The target is RsmD, a 16S rRNA (guanine(966)-N(2))-methyltransferase from Actinomycetota.

Target sequence: MRIVAGRFGGRRLVAPPGRATRPTSDRVREALFSILGPLDGERVLDLFAGSGALGLEALSRGAASATLVERAPGALRALRANVEALGAPAEVVAADARSFLRSAREQGAEYDLVFLDPPYRAASGLGRDLELEPVLAAGARVVAESDRRSPLDLSLPVTDERRYGDTLIRIHTLP

Starting nanobody, numbered sequentially along the chain: QVQLQESGGGLVQPGGSLRLSCAASGTISKIKIMGWYRQAPGKERELVASITSKGYTNYAESVEGRFTISRDNVKNTLYLQMNSLKPEDTAMYYCRDILFRSWGQGTQVTVSS

Folding the sequences together gives this model.
């Protein structure tokens, strides 16, 4: 997989080892970031970062920062290797998403763009359990990737929805 | 909460240099990403440069090659070295923990020809 556009455009990313999960294709990422538009100044949170493809693409396209949360050791190794190879201004956090969000809320952190691409087994009920709203800036967007047959259920308004095969992408906006 | 205070602004001629400082009231080693923003008259605030706790940097295209961000964890200070200054660099400059919700008063940089 590759960064599609921006500062790091064309750079290859190392994938996590032995995963059954398929990363979002380069074409789907290109389409998603076209919908998202300009990202200059955006503070990005990727709660299930994997290789970091989404958060690193956002940085490549002008985001101010990216916080890349991942708990799996193999995924963390790939994620850290990708950040180091790019020299990207990203922070890697080894934590589960719930623990990270609790800490971020307590510290008063605020994000403009949040990616949710959880592993298949964790999707049910995840949106309510994560308690995203306390860390969202006004007008923040949450990009939820799920299987179209088992959508992530977030309480935020859906402002855009796209399908790519079995993958459902919803963009939610905090008013 | 770490409080940050900007200083080092002033009036300078085109082509000149300034070094901005951002003093912290506490330990900056725990701040994951710090940055400098600027706001020119009639424009919105924009990110100028950022630096992570591990030293990775990012620069706005308009300042790349001329400005250098750095941090000194011993002195708890964030710096912005600004070289080859141009009139379009005139702005109020702010340092911050990028994830923090509030802004300080900033320090004025004026590049007058």
């Amino acid at each position: 997989m590759r960064i599609v556009a921006g500062r790091f455009g064309g750079r290859r990313l190392v994938a996590p080892p032995g995963r059954a999960t398929r990363p979002t294709s380069d074409r789907v990422r290109e389409a998603l970031f076209s919908i998202l538009g300009p990202l200059d100044g955006e503070r990005v949170l990727d709660l299930f970062a994997g290789s970091g493809a989404l958060g690193l693409e956002a940085l490549s396209r002008g985001a101010a920062s990216a916080t890349l949360v991942e708990r799996a050791p193999g995924a963390l190794r790939a994620l850290r290797a990708n950040v180091e190879a790019l020299g990207a201004p990203a922070e890697v956090v080894a934590a589960d998403a719930r623990s990270f969000l609790r800490s971020a809320r307590e510290q008063g952190a605020e994000y403009d763009l949040v990616f949710l691409d959880p592993p298949y087994r964790a999707a049910s009920g995840l949106g309510r359990d994560l308690e995203l709203e306390p860390v969202l800036a006004a007008g923040a967007r949450v990009v939820a990737e799920s299987d179209r047959r088992s959508p992530l259920d977030l309480s935020l308004p859906v402002t855009d929805e796209r399908r790519y095969g079995d993958t459902l992408i919803r963009i939610h906006t905090l008013p | 909460q770490v409080q940050l205070q900007e200083s080092g602004g002033g009036l300078v001629q085109p082509g000149g240099s300034l070094r901005l400082s951002c003093a912290a009231s506490g330990t900056i080693s725990k701040i994951k990403i710090m940055g400098w923003y600027r706001q020119a008259p009639g424009k919105e605030r924009e990110l100028v440069a950022s630096i992570t706790s591990k030293g990775y940097t990012n620069y706005a295209e308009s300042v790349e090659g001329r400005f250098t961000i750095s941090r000194d964890n011993v002195k708890n200070t964030l710096y912005l070295q600004m070289n080859s200054l141009k009139p379009e660099d005139t702005a109020m400059y702010y340092c911050r923990d990028i994830l923090f919700r509030s802004w300080g008063q900033g320090t004025q940089v004026t590049v007058s020809s």

Every structure and binding change here is a model's prediction, not a measurement.

## L99F

Problem: If we swap in L99F, in CDR3, is the binder predicted to hold the target any differently?

Solution: Yes, it loses hold. The swap trades branched leucine for a larger aromatic ring, but the model places neither version with confidence, so contacts cannot explain the loss. The starting design remains the parent sequence.

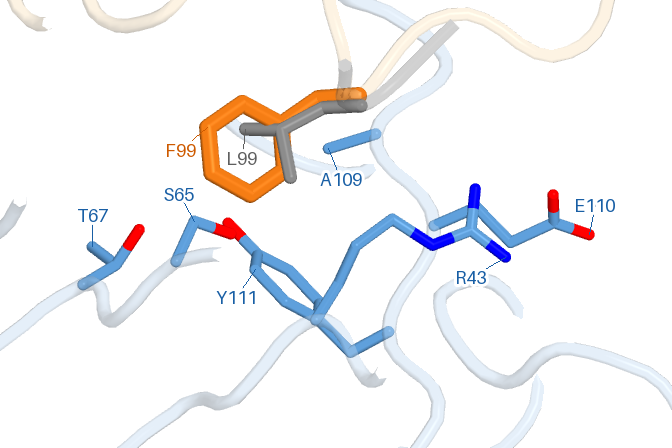
L99F near Arg43, Glu110 and Tyr111, with the old side chain gray, the new one orange and target residues blue. The close-ups each come from a single predicted structure, whose polar contacts are dashed; some don't hold up in repeat predictions, and the text doesn't count them.

## L99Q

Problem: For the L99Q variant, which way does predicted binding move?

Solution: Downward. Glutamine puts a polar amide where the binder had a hydrophobic side chain. Again, neither version docks reliably enough to show why that matters.

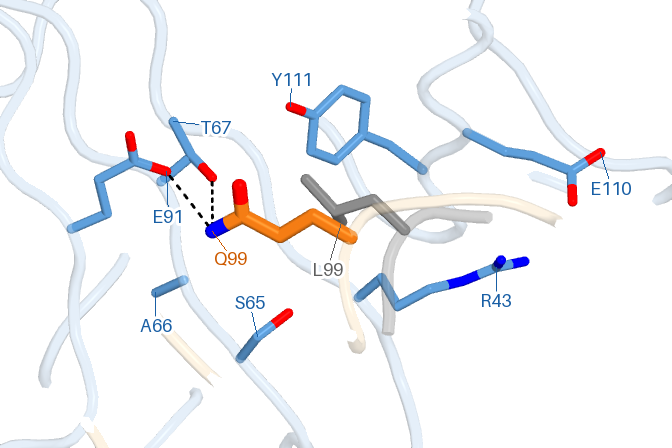
L99Q with the target's Arg43, Ser65 and Tyr111.

## N58Q

Problem: Would N58Q, in CDR2, hurt how this binder sticks in the model?

Solution: No, it should help. A defined complex now emerges, in which the binder's Gln58 hydrogen bonds to the target's Arg7 and the backbone of Leu59 and Ala63, and rests against Pro89. Glutamine is asparagine with an extra methylene, which plausibly brings its amide within reach of these partners. N58Q joins the parent sequence.

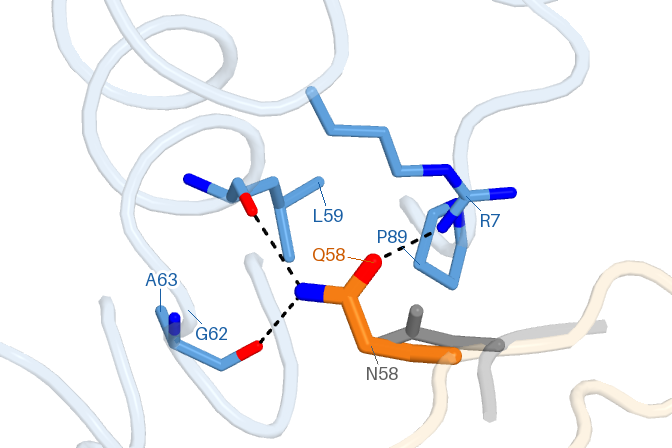
N58Q among the target's Arg7, Leu59, Ala63 and Pro89.

## I98E

Problem: Is I98E, in CDR3, a predicted gain or loss for binding?

Solution: Seemingly a large loss. The binder's Ile98 lies against the target's Arg43 and hydrogen bonds to it through its own backbone. Glutamate might look like a natural partner for arginine, yet the docking becomes uncertain. Nonpolar contact probably matters more here than an opposite charge.

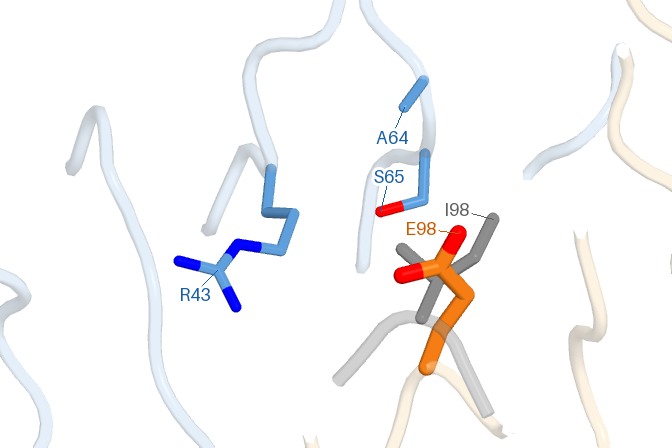
I98E laid onto the parent's pose, beside the target's Arg43 and Ala64.

## R101W

Problem: Judge R101W, also in CDR3: does predicted binding drop?

Solution: Yes, steeply. The binder's Arg101 leans on the target's Glu110, forms a salt bridge with it and hydrogen bonds to the Pro134 backbone. Tryptophan offers bulk without positive charge, and losing the salt bridge may be why the model can no longer settle on a complex.

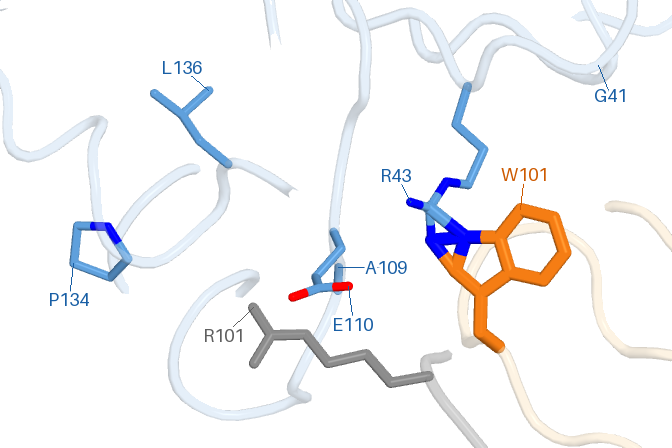
R101W near the target's Glu110 and Pro134.

## T52Y

Problem: If we swap in T52Y, in CDR2, does the modelled grip change?

Solution: Yes, it weakens badly. The binder's Thr52 sits against the target's Pro89. Aromatic rings often stack well on proline, but this variant has no dependable placement, suggesting too little room for tyrosine.

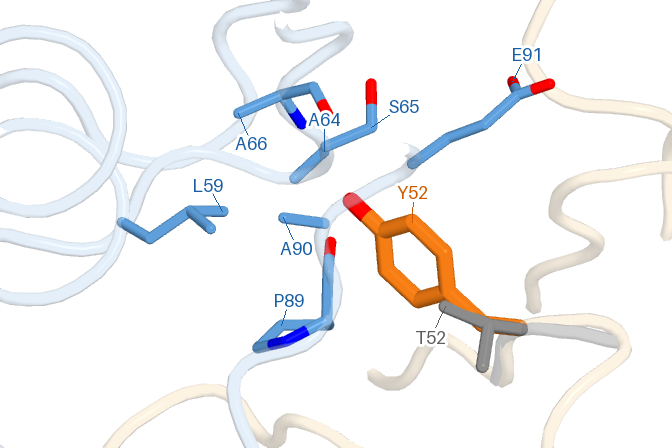
T52Y laid onto the parent's pose, near the target's Pro89, Ala90 and Glu91.

## S50L

Problem: For S50L, in CDR2, what is the direction of the predicted change?

Solution: Sharply downward. The binder's Ser50 hydrogen bonds to the backbone of the target's Ala64. Leucine has no hydroxyl and takes more space, and either difference could explain why the binding mode dissolves into uncertainty.

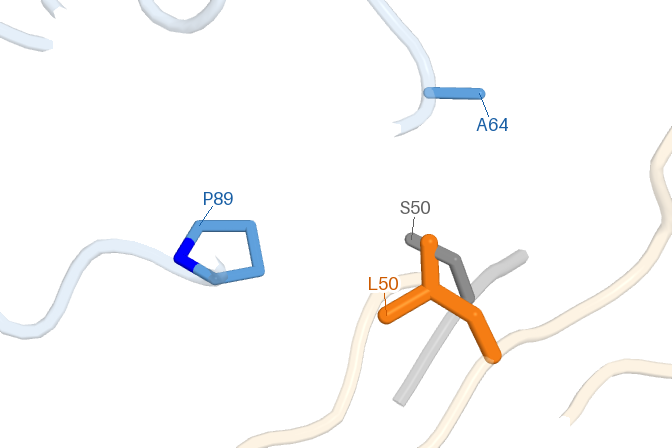
S50L with the target's Ala64 and Pro89.

## T52E

Problem: Would T52E be expected to hurt binding?

Solution: Yes, it is predicted to hurt a great deal. A long, charged side chain replaces the threonine touching the target's Pro89, and no clear complex remains. Proline offers that charge no partner, and as with tyrosine, size is a likely problem.

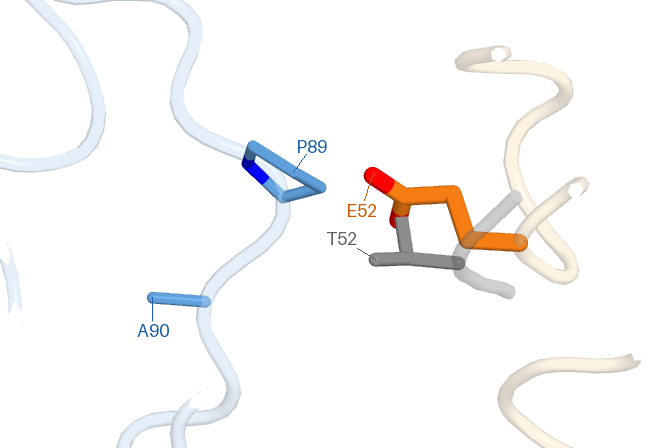
T52E beside the target's Pro89 and Ala90.

## I33L

Problem: Does the model see I33L, in CDR1, as a gain or a loss?

Solution: A heavy loss, it seems. The binder's Ile33 touches the target's Ser65, while the leucine version cannot be docked with confidence. The two residues are isomers, so leucine's more distant branch may put bulk where space is tight.

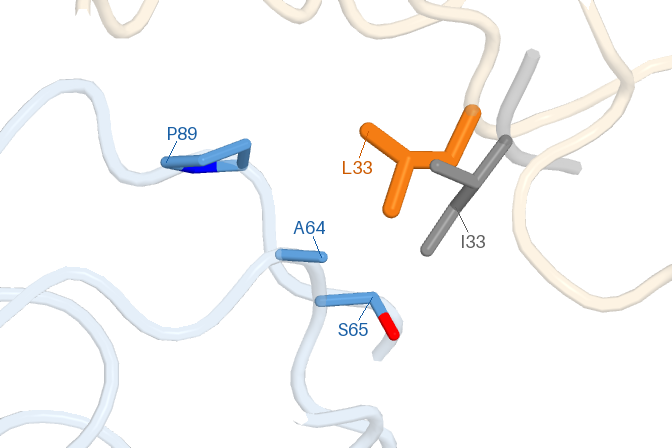
I33L near the target's Ala64, Ser65 and Pro89.

## I98S

Problem: Judge the I98S variant: does computed binding fall?

Solution: Yes, a long way, and the pose becomes unreliable. Serine could in principle keep the backbone hydrogen bond to the target's Arg43, but it has little of isoleucine's nonpolar surface. Together with I98E, this suggests that the hydrophobic side chain supports the contact.

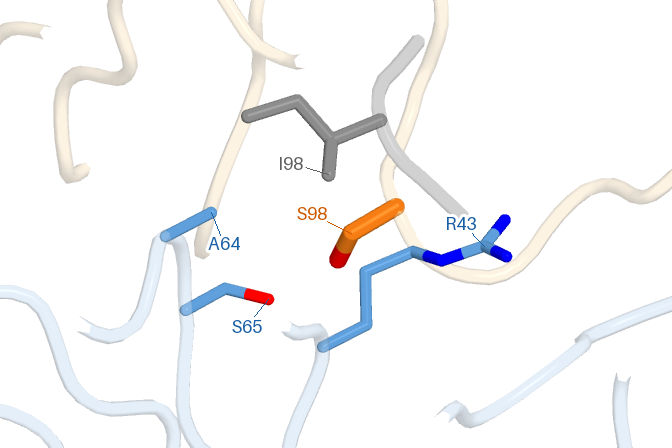
I98S with the target's Arg43, Ala64 and Ser65.

## R96E

Problem: If we swap in R96E, in CDR3, is the binder expected to hold on differently?

Solution: Yes, it holds less well. The binder's Arg96 sits close to the target's Arg43, so reversing its charge ought to relieve repulsion. Instead, the model loses confidence in the docking. The contacts do not explain this result.

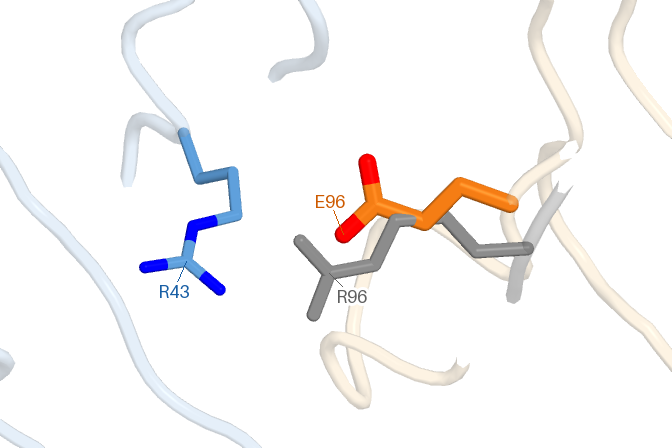
R96E and the target's Arg43.

## T52S

Problem: For the T52S variant, where does predicted binding go?

Solution: Strongly upward. Serine keeps threonine's hydroxyl, drops its methyl group and still touches the target's Pro89. No new contact accounts for the gain, but since both larger replacements fare badly, a smaller residue probably fits more comfortably. T52S joins N58Q in the parent sequence.

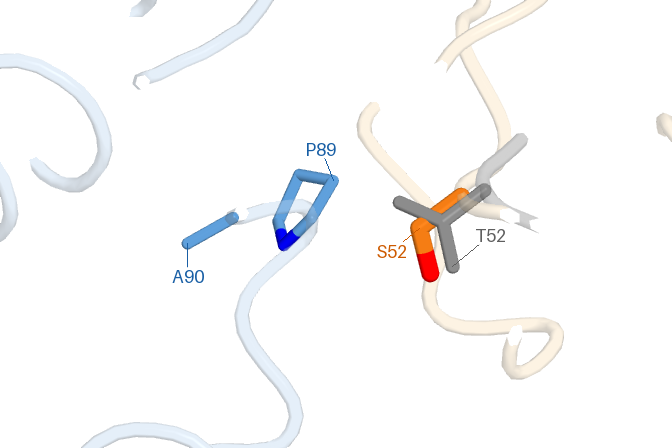
T52S next to the target's Pro89 and Ala90.

## L99T

Problem: Would L99T harm the modelled interaction?

Solution: Yes, severely. In the current parent sequence, Leu99 nestles among the target's Arg43, Ala109 and Tyr111, and shares a backbone-to-backbone hydrogen bond with Glu110. Shorter, more polar threonine likely fills this niche poorly, and the variant's placement is uncertain.

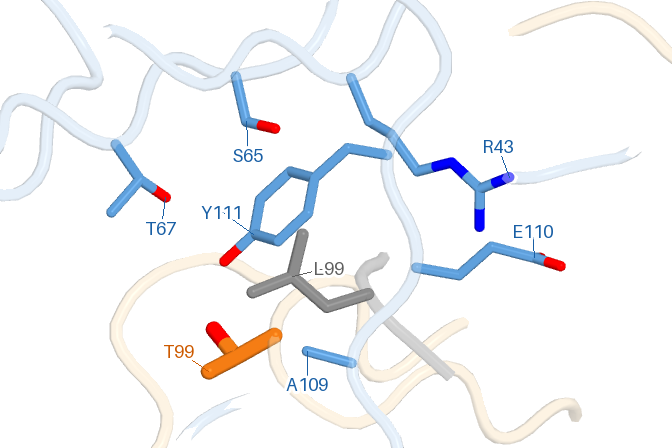
L99T laid onto the parent's pose, among the target's Arg43, Ala109, Glu110 and Tyr111.

## L99K

Problem: Is L99K a gain or a loss in the prediction?

Solution: Seemingly a major loss, with no trustworthy pose. Lysine has a nonpolar stem, but it lacks leucine's branch and brings a positive charge toward the target's Arg43. Both could spoil the fit.

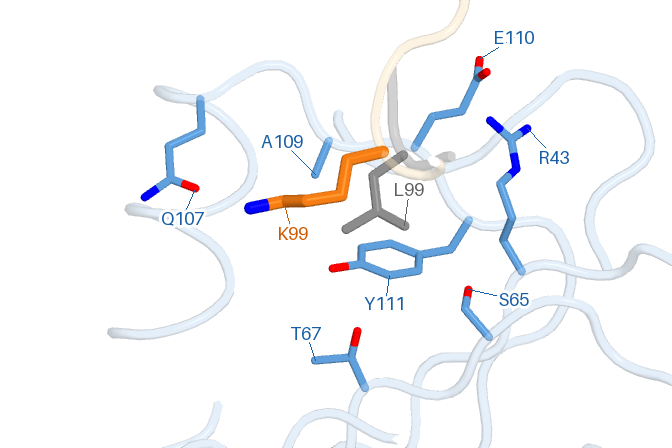
L99K laid onto the parent's pose, near the target's Arg43, Glu110 and Tyr111.

## R101T

Problem: Judge the R101T variant: is binding predicted to decline?

Solution: Yes, greatly. The binder's Thr101 still touches the target's Glu110, but the salt bridge and the hydrogen bond to the Pro134 backbone are gone. Nearby, the binder's Leu99 loses contact with the target's Ala109. With tryptophan also faring poorly, arginine's reach and charge appear to anchor this loop.

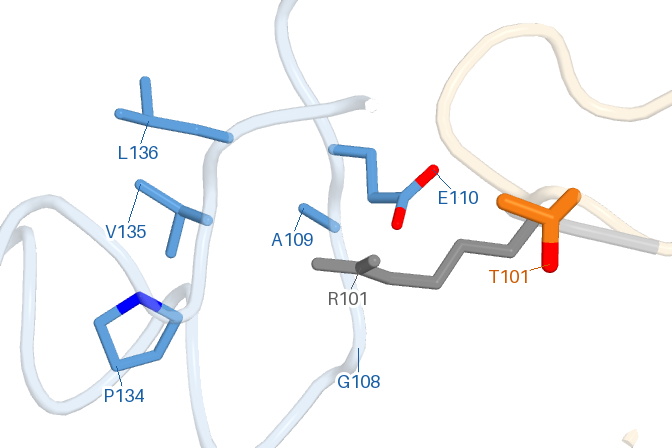
R101T with the target's Ala109, Glu110 and Pro134.

## L99R

Problem: If we swap in L99R, does the predicted hold shift?

Solution: Yes, it slips dramatically, and the model cannot place the binder with any assurance. Arginine brings length and like charge to leucine's spot beside the target's Arg43. Aromatic, polar and positive replacements have all lost here, pointing to a need for both leucine's shape and its hydrophobicity.

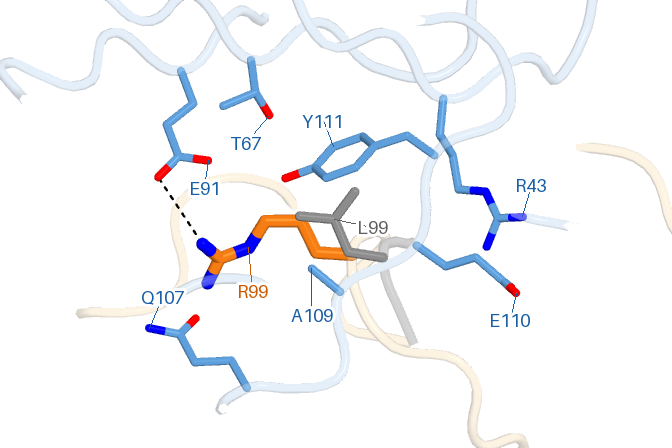
L99R near the target's Arg43, Ala109, Glu110 and Tyr111.

## I33A

Problem: For the I33A variant, which direction does computed binding take?

Solution: Upward. Where the binder's Ile33 pressed on the target's Ser65, alanine only grazes Ser65 and Glu91. New contacts appear elsewhere: the binder's Ser53 hydrogen bonds to Glu91 through both backbone and side chain, and its Tyr56 meets the target's Pro89. Removing bulk may let CDR2 settle closer, which also fits the loss with leucine. I33A joins the parent sequence.

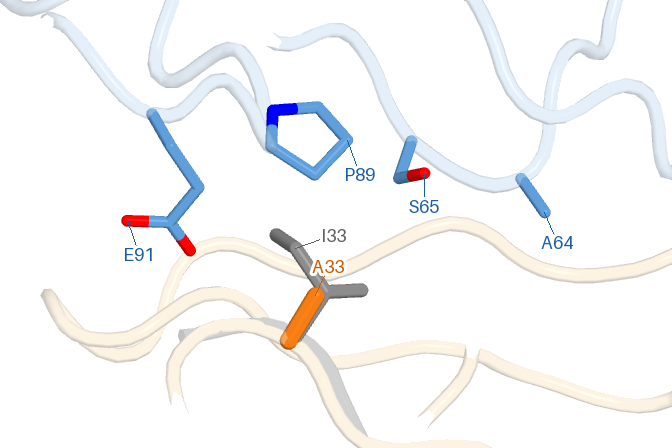
I33A with the target's Ser65, Pro89 and Glu91.

## Q58K

Problem: Would Q58K hurt how the binder is predicted to stick?

Solution: Yes, considerably. The binder's Gln58 now rests on the target's Gly62, while still hydrogen bonding to Arg7 and the backbone of Leu59 and Ala63. An amide both donates and accepts hydrogen bonds, whereas lysine only donates and may repel Arg7. That could explain why the complex becomes ill-defined.

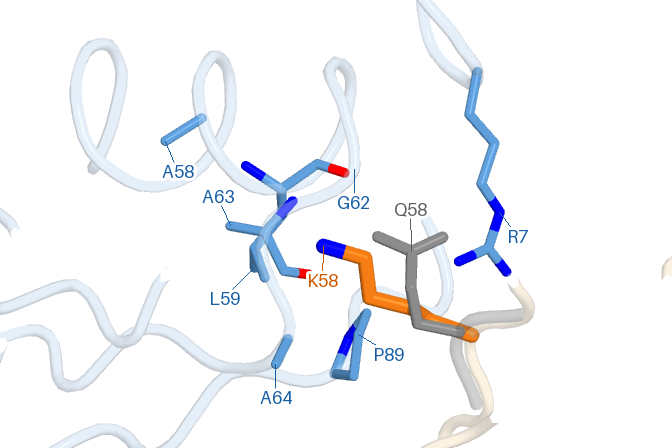
Q58K laid onto the parent's pose, among the target's Arg7, Leu59, Gly62 and Ala63.

## What this target wants

The best design carries I33A, N58Q and T52S. It is predicted to bind far better than the start, with a confidently modelled interface.

Final sequence: QVQLQESGGGLVQPGGSLRLSCAASGTISKIKAMGWYRQAPGKERELVASISSKGYTQYAESVEGRFTISRDNVKNTLYLQMNSLKPEDTAMYYCRDILFRSWGQGTQVTVSS

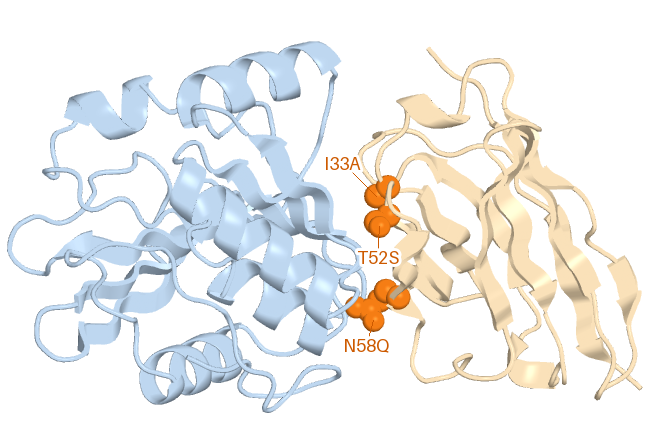
The final complex, with the target pale blue, the binder pale orange and the changed side chains as orange spheres.

In CDR2, the predictions favor neutral hydrogen bonding side chains of the right length: Gln58 for the target's Arg7 and the Leu59 and Ala63 backbone, Ser50 for the Ala64 backbone, and Ser53 for Glu91. They also favor small residues at binder positions 33 and 52, facing the target's Ser65 and Pro89.

In CDR3, they favor branched hydrophobic side chains around the target's Arg43, with Ile98 also touching Ala64 and Leu99 reaching Ala109 and Tyr111. Position 101 does best with arginine, paired with the target's Glu110.

Other contacts go untested by swaps: the binder's Lys32 against Glu91, framework Leu47 against Gly41 and Ala64, Tyr56 along Gly87 to Pro89, and the backbone of Thr57 bonded to Arg7.

The predictions argue against bulk at binder positions 33, 50 and 52, polar or charged residues at 98 and 99, lysine at 58, and giving up Arg101. They also discourage adding acids simply to match the target's Arg43, since glutamate lowers predicted binding at both 96 and 98.